User: How does this antibody Fv sit on its target, the ribonuclease VapC?

Target: MYLVDTNVFLEILLDQENADNAERFLRETPPSELAVSDFSVYSIGIILFKQKKHGVFREFVEDVLLRGGLSLLRLTPFDFESLVEASRKFHLDFDDAYQYTLARKYGLRIVSYDLDFDATDICRVTPLQAMR

Starting design: VH: QVQLTESGPGLVAPSQSLSITCTVSGFYFKFASIHWVRQPPGKGLEWLVVIRSDGSTSYNSALKSRLSISKDNSKSQVFLKMNSLQTDDTAMYYCARRKSMSYWGQGTTLTVSS VL: DIELTQSPATLSVTPGDSVSLSCRASQSVSKKLHWYQQKSHESPRLLIKYASTLESGIPSRFSGSGSGTDFTLSINSVETEDFGMYFCQQSESDPYTFGGGTKLEIK

This is the structural model for those sequences.
Amino acid sequence: MYLVDTNVFLEILLDQENADNAERFLRETPPSELAVSDFSVYSIGIILFKQKKHGVFREFVEDVLLRGGLSLLRLTPFDFESLVEASRKFHLDFDDAYQYTLARKYGLRIVSYDLDFDATDICRVTPLQAMR
Amino acid sequence: QVQLTESGPGLVAPSQSLSITCTVSGFYFKFASIHWVRQPPGKGLEWLVVIRSDGSTSYNSALKSRLSISKDNSKSQVFLKMNSLQTDDTAMYYCARRKSMSYWGQGTTLTVSS
Amino acid sequence: DIELTQSPATLSVTPGDSVSLSCRASQSVSKKLHWYQQKSHESPRLLIKYASTLESGIPSRFSGSGSGTDFTLSINSVETEDFGMYFCQQSESDPYTFGGGTKLEIK
Repeated sequence: MYLVDTNVFLEILLDQENADNAERFLRETPPSELAVSDFSVYSIGIILFKQKKHGVFREFVEDVLLRGGLSLLRLTPFDFESLVEASRKFHLDFDDAYQYTLARKYGLRIVSYDLDFDATDICRVTPLQAMR
Repeated sequence: QVQLTESGPGLVAPSQSLSITCTVSGFYFKFASIHWVRQPPGKGLEWLVVIRSDGSTSYNSALKSRLSISKDNSKSQVFLKMNSLQTDDTAMYYCARRKSMSYWGQGTTLTVSS
Repeated sequence: DIELTQSPATLSVTPGDSVSLSCRASQSVSKKLHWYQQKSHESPRLLIKYASTLESGIPSRFSGSGSGTDFTLSINSVETEDFGMYFCQQSESDPYTFGGGTKLEIK
């Protein structure tokens, strides 16, 4: 089961270099094997609203989150000490430390283009690698 | 499987209007940009127009006054219109997906002739 | 509009030769330059995206390099199926533009 990092969704939503592989991964992986964090959803919202792409955010929520059937996961206040420890141990910023801590809590692999996760004990894969 | 298919009238008289449709499947249509590109017989490729996921559009500068593009998300279709056709608008018309156009339709031929 | 100039216009080679095709932009397109192959009576096919990224399913004998204004498509050991037209396209600035093409033909 995979936690899909923010940048994988943004590849599709912003038509970036890896959009085709990111889209293929999300379409071909059973929704029961996919999760997204609340943090990723908020980060996507901030980015899209800043670009005045409110309609794209609405369609993302409707098609990917609501109809797509991905699990929406979050940390609680009881998890934040672990987040702080992960940030210090692996030199992660808050964003990456949140995703790492969530993946550890639920026993998930991380699908991401962010190389910073390679400093951790979590096995990071790209969308292309996850489709192998 | 990603698929794009163009459909159009084939033969049109000068001064009339072109209307062609790109029907797409096999991907998240709502999040992709769709581009129209044409190619006159024996000549190169000419980018015409894009419609993006947010509905925004950009047009070829020389053709902007004659072109319009729209889409219907529920049908996964993109519509290209071109007014005031001339014989030099005779070309193969393609739709393609995304700015690095990884998928193209087979094209539809337009002949503008009396 | 950003003008893309491809050279040479025609390149005649024997199968097995290695070749380079040039695309030059009138202003910087960063790395947002893409290469297409088109054979007779076929739709264009994406070969290289973002200057140097090989598209999935494209043979490794194709490679791309460059950034800014000068770009090169290289074919190591041309095969008979490689003959046809090659186009570059930029996606840095609206309107998007294509180069005029390079014809790769058998000598």

Expert: Structures and binding changes alike come from a computational model, not from measurement. Numbering is sequential along each chain.

Heavy-chain Phe31 rests in a largely hydrophobic patch including target Leu13, Val56, Phe60 and Val64, while heavy-chain Tyr28 lies against target Glu23 and Arg27. Heavy-chain Arg97 and Arg98 form salt bridges within the target's acidic cluster of Asp15, Asp20 and Glu23. The light chain gathers around target Glu17.

User: Tell me if heavy-chain Y103F + light-chain Y50Q compromises binding.

Expert: Yes, predicted binding is compromised. Heavy-chain position 103 still grazes target Asp20, and light-chain Gln50 meets target Glu17 as tyrosine does. Elsewhere, heavy-chain Gly26 and Lys99 lose backbone hydrogen bonds to target Arg27 and Asp15, so the cost may be indirect.

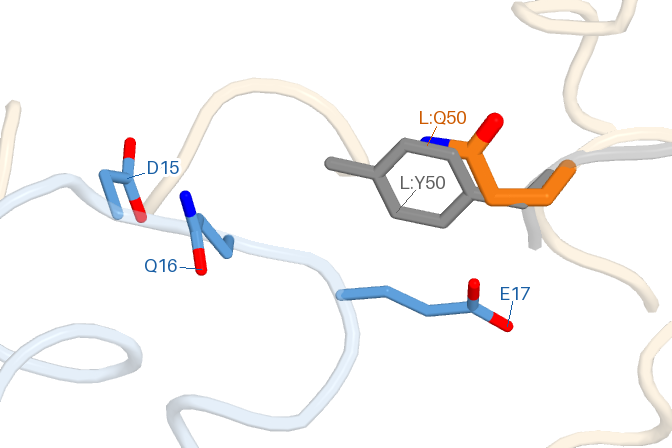
Light-chain Y50Q near target Asp15, Gln16 and Glu17, with the old side chain gray, the new orange and target residues blue. Here and below, any dashes link polar atoms that lie close in one sampled model; a bond that most other predictions lack is treated as absent in the text.

User: Is heavy-chain K30I + S33A harmful or helpful?

Expert: Harmful, the predictions suggest. Ile30 reaches target Val56 and Phe60 but gives up lysine's salt bridge to target Asp63. Ala33 lacks the hydroxyl that bonds to target Asp15, and the pose shifts. The added hydrophobic contact apparently fails to compensate.

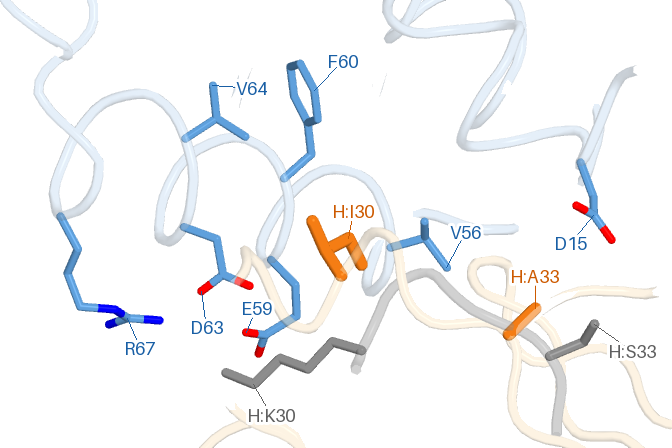
Heavy-chain K30I + S33A with target Asp15, Val56, Phe60 and Asp63.

User: Claim: heavy-chain F27N + R98K and the running best bind about equally. True or false?

Expert: False; predicted binding is far worse. In the starting design, Phe27 only skims the target, while Arg98 bridges target Asp15, Asp20 and Glu23. Lysine may be unable to span them as arginine's broad guanidinium does, but this candidate has no reliable pose, and either substitution could be responsible.

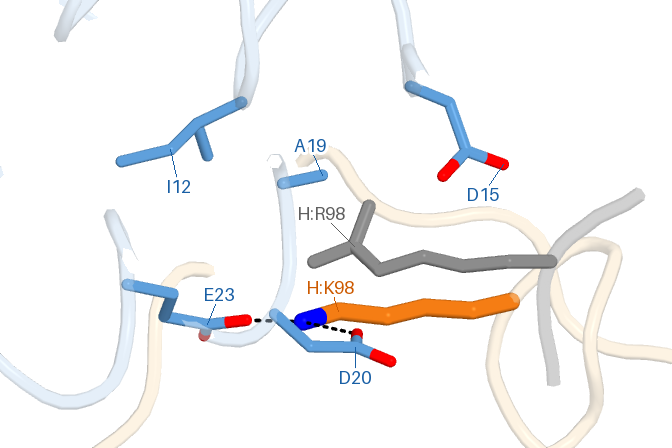
Heavy-chain R98K with target Asp15, Asp20 and Glu23.

User: Tell me if heavy-chain Y28G + light-chain Y50Q compromises binding.

Expert: Yes, predicted binding suffers severely. Glycine removes the ring lying against target Glu23 and Arg27, and may loosen the loop. Heavy-chain Phe27 takes up those contacts without rescuing the candidate, while light-chain Gln50 still meets target Glu17.

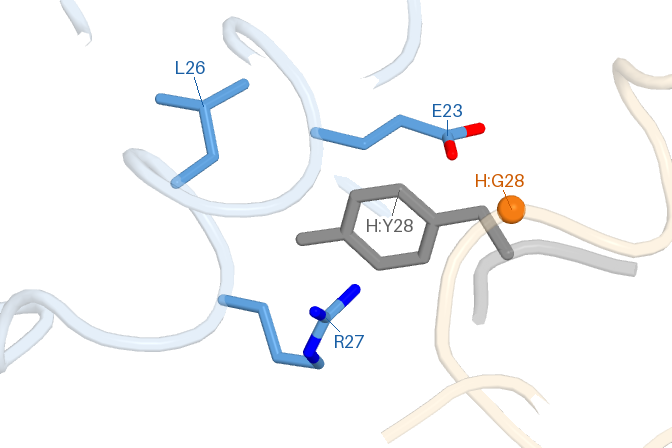
Heavy-chain Y28G with target Glu23, Leu26 and Arg27.

User: Is heavy-chain F27L + R97Y harmful or helpful?

Expert: Helpful, as modelled, and this candidate becomes the running best. Arg97's salt bridges to target Asp20 and Glu23 give way to a tyrosine that both rests against Glu23 and hydrogen-bonds to it. Leu27 makes no lasting contact, but heavy-chain Tyr28 now reaches target Leu26, and heavy-chain Arg98 bonds to target Ile12's backbone. The loops may fit better, though neither substitution can take sole credit.

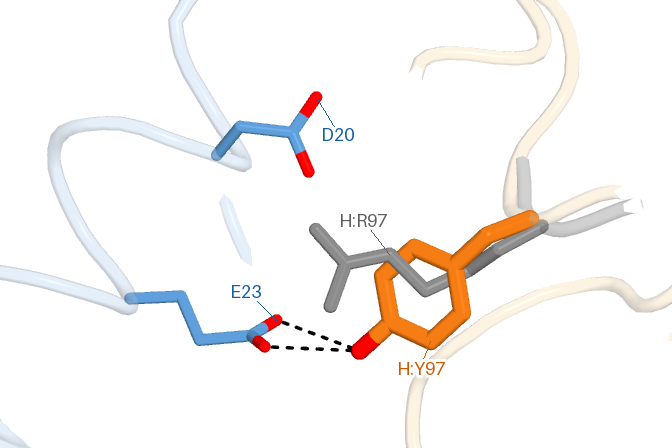
Heavy-chain R97Y with target Asp20 and Glu23.

User: Claim: heavy-chain Y103N binds about as well as the running best. True or false?

Expert: False; it is predicted to bind worse. Tyr103 only brushes target Asp20, asparagine has no stable partner, and light-chain Lys49 even gains a salt bridge to that aspartate. These contacts don't explain the decline.

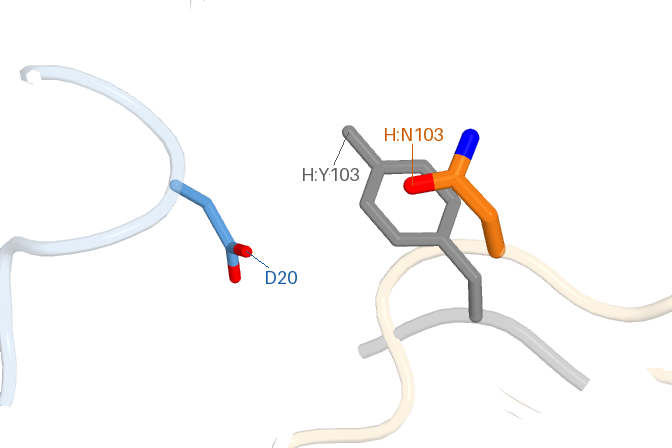
Heavy-chain Y103N with target Asp20.

User: Tell me if heavy-chain K99H + light-chain T53H compromises binding.

Expert: No, predicted binding is about the same. Heavy-chain His99 keeps packing and hydrogen bonding with target Asp15, and light-chain His53 bonds to target Glu17 as threonine does. Histidine seems to fill both roles, but neither substitution is carried forward.

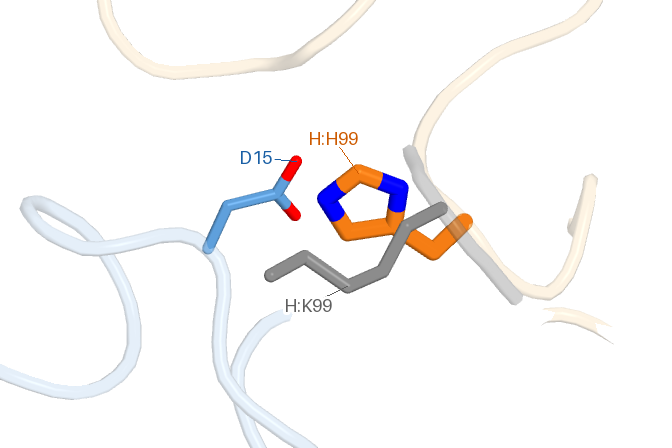
Heavy-chain K99H with target Asp15.

User: Is light-chain Y50N harmful or helpful?

Expert: Harmful, by prediction. Asparagine still touches target Glu17, though it probably covers less of it than an aromatic ring. Heavy-chain Tyr28 also loses contact with target Arg27, while heavy-chain Phe31 gains target Ile12.

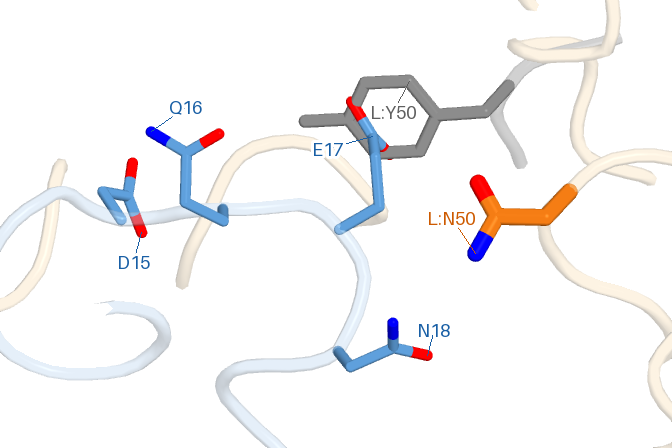
Light-chain Y50N with target Asp15, Gln16, Glu17 and Asn18.

User: Claim: heavy-chain A32V and the running best bind about equally. True or false?

Expert: False; the candidate is predicted to bind better and becomes the running best. Alanine has no steady contact, and valine only grazes target Glu23. Nearby, heavy-chain Lys30 gains a salt bridge to target Glu59, and heavy-chain Phe31 trades target Val56 for Asp63. The branched side chain may reseat the loop favorably, despite lost contacts with target Leu26 and Asp15.

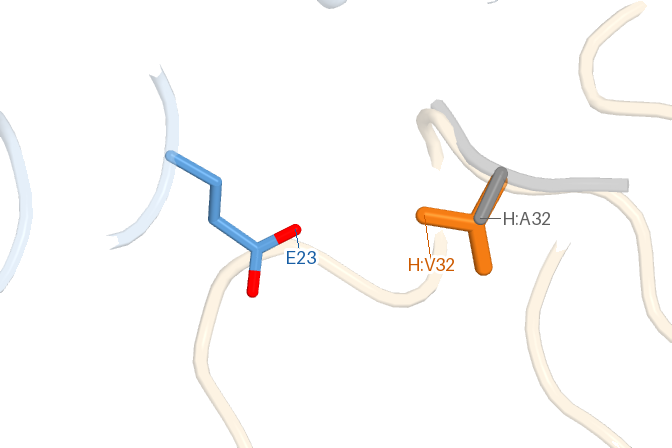
Heavy-chain A32V with target Glu23.

User: Tell me if heavy-chain R98L + light-chain Y50L compromises binding.

Expert: Yes, computed binding falls sharply, and no trustworthy pose emerges. Leucine cannot reproduce heavy-chain Arg98's salt bridges to the target's acidic cluster, a plausible cause. Losing the light-chain ring against target Glu17 may contribute too.

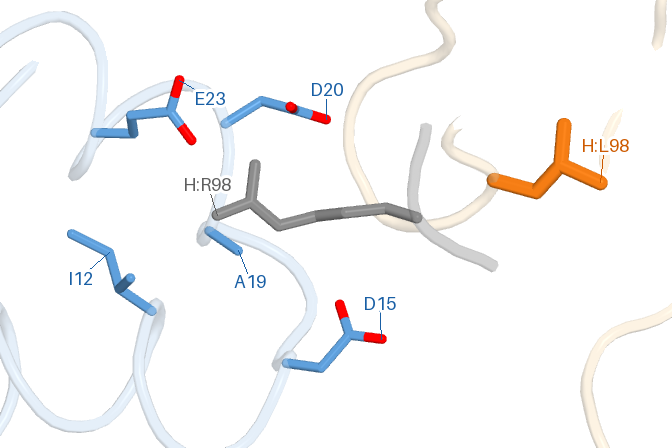
Heavy-chain R98L, laid onto the earlier design's pose, with target Asp15, Asp20 and Glu23.

User: Is heavy-chain K99E + light-chain Y50F harmful or helpful?

Expert: Very harmful, according to the model, which cannot place this candidate confidently. Heavy-chain Lys99 lies against target Asp15, so glutamate there would probably be repelled. Light-chain Phe50 drops the hydroxyl from the ring beside target Glu17, an effect that cannot be separated here.

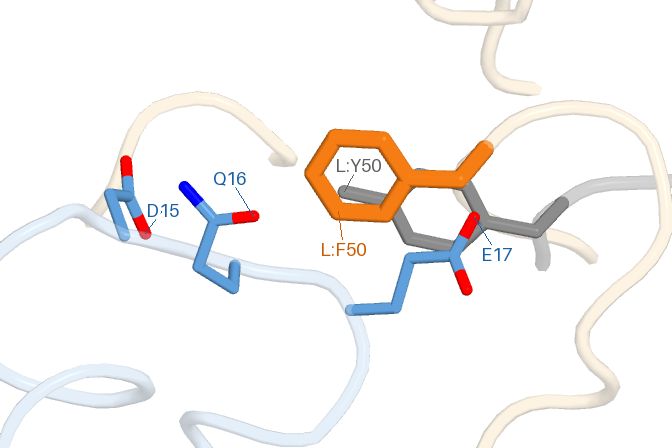
Light-chain Y50F with target Asp15, Gln16 and Glu17.

User: Claim: heavy-chain Y28R + Y97G matches the running best in binding. True or false?

Expert: False; it is expected to bind far worse. Tyr28 lies on target Ile12 and Glu23, whereas Arg28 turns to target Arg27 and Pro31 and bonds to the target backbone at Leu26 and Gly68. Gly97 gives up target Glu23. The pose shifts and heavy-chain Lys30 loses its salt bridges, suggesting that the pair unsettles the wider interface.

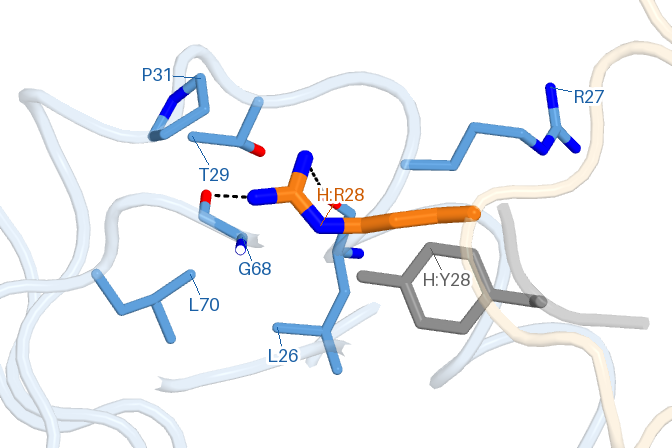
Heavy-chain Y28R, with the old binder laid onto the new pose, near target Leu26, Arg27, Pro31 and Gly68.

User: Tell me if heavy-chain Y28M + light-chain S56A compromises binding.

Expert: No, modelled binding is about level, so the running best stands. Methionine keeps tyrosine's contacts with target Ile12 and Glu23 and adds Leu26, suggesting that a flexible hydrophobic side chain can serve here. Light-chain Ala56, like serine, scarcely reaches target Arg24.

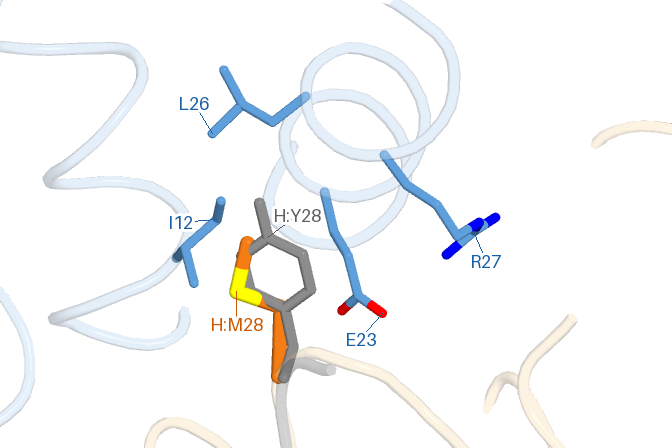
Heavy-chain Y28M with target Ile12, Glu23 and Leu26.

User: Is heavy-chain Y97S + S102R harmful or helpful?

Expert: Neither, the predictions suggest, and the pair is not kept. Ser97 lets go of target Glu23, and Arg102 replaces a hydrogen bond to target Asp20 with packing. Heavy-chain Gly26 and Tyr28 regain backbone bonds to target Arg27 and Glu23, which may offset the losses.

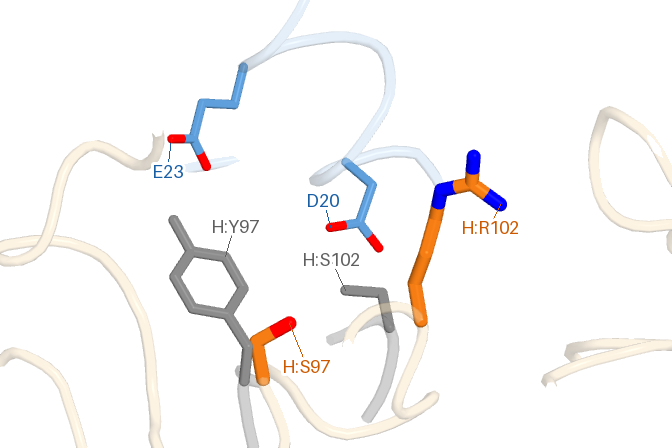
Heavy-chain Y97S + S102R with target Asp20 and Glu23.

User: Claim: heavy-chain Y28W + light-chain S56W and the running best bind about equally. True or false?

Expert: False; predicted binding improves, making this the running best. Heavy-chain Trp28 keeps target Ile12 and Glu23 and extends to Leu26 and Val64. Where serine hardly makes contact, light-chain Trp56 lies against target Arg24, Leu128 and Met131. Heavy-chain Tyr103 also gains a hydrogen bond to target Arg24. Both large rings plausibly bury more surface, though their separate contributions are unknown.

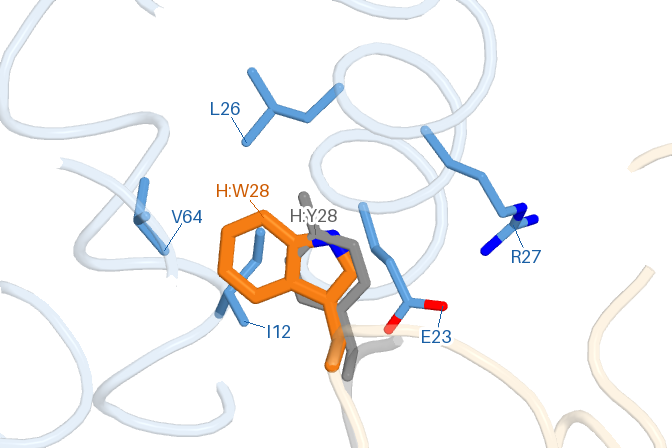
Heavy-chain Y28W with target Ile12, Glu23, Leu26 and Val64.

User: Which design is best overall?

Expert: The one carrying heavy-chain F27L + Y28W + A32V + R97Y and light-chain S56W. It is predicted to bind far better than the starting design, with a confidently modelled interface.

Final design: VH: QVQLTESGPGLVAPSQSLSITCTVSGLWFKFVSIHWVRQPPGKGLEWLVVIRSDGSTSYNSALKSRLSISKDNSKSQVFLKMNSLQTDDTAMYYCAYRKSMSYWGQGTTLTVSS VL: DIELTQSPATLSVTPGDSVSLSCRASQSVSKKLHWYQQKSHESPRLLIKYASTLEWGIPSRFSGSGSGTDFTLSINSVETEDFGMYFCQQSESDPYTFGGGTKLEIK

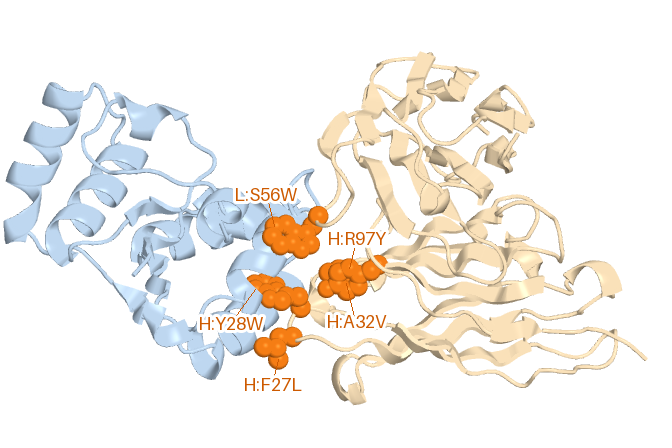
The final complex, with the target pale blue, the binder pale orange and side chains that differ from the start as orange spheres.

User: What does this target want from a binder?

Expert: The predictions favor large hydrophobic side chains against its helices: heavy-chain Trp28 and Phe31 over target Ile12, Leu13, Leu26, Phe60 and Val64, and light-chain Trp56 by target Leu128 and Met131. They also favor positive charge facing its acids, with heavy-chain Arg98 at target Asp15, Asp20 and Glu23, and heavy-chain Lys30 at target Glu59 and Asp63.

Single substitutions support valine over alanine at heavy-chain 32, and tyrosine over asparagine at heavy-chain 103 and light-chain 50. Heavy-chain 97 need not be charged, and heavy-chain 99 appears to accept lysine or histidine.

The predictions argue against glycine or arginine at heavy-chain 28, replacing heavy-chain Lys30 or Arg98, and an acid at heavy-chain 99, although each of those warnings rests on paired substitutions.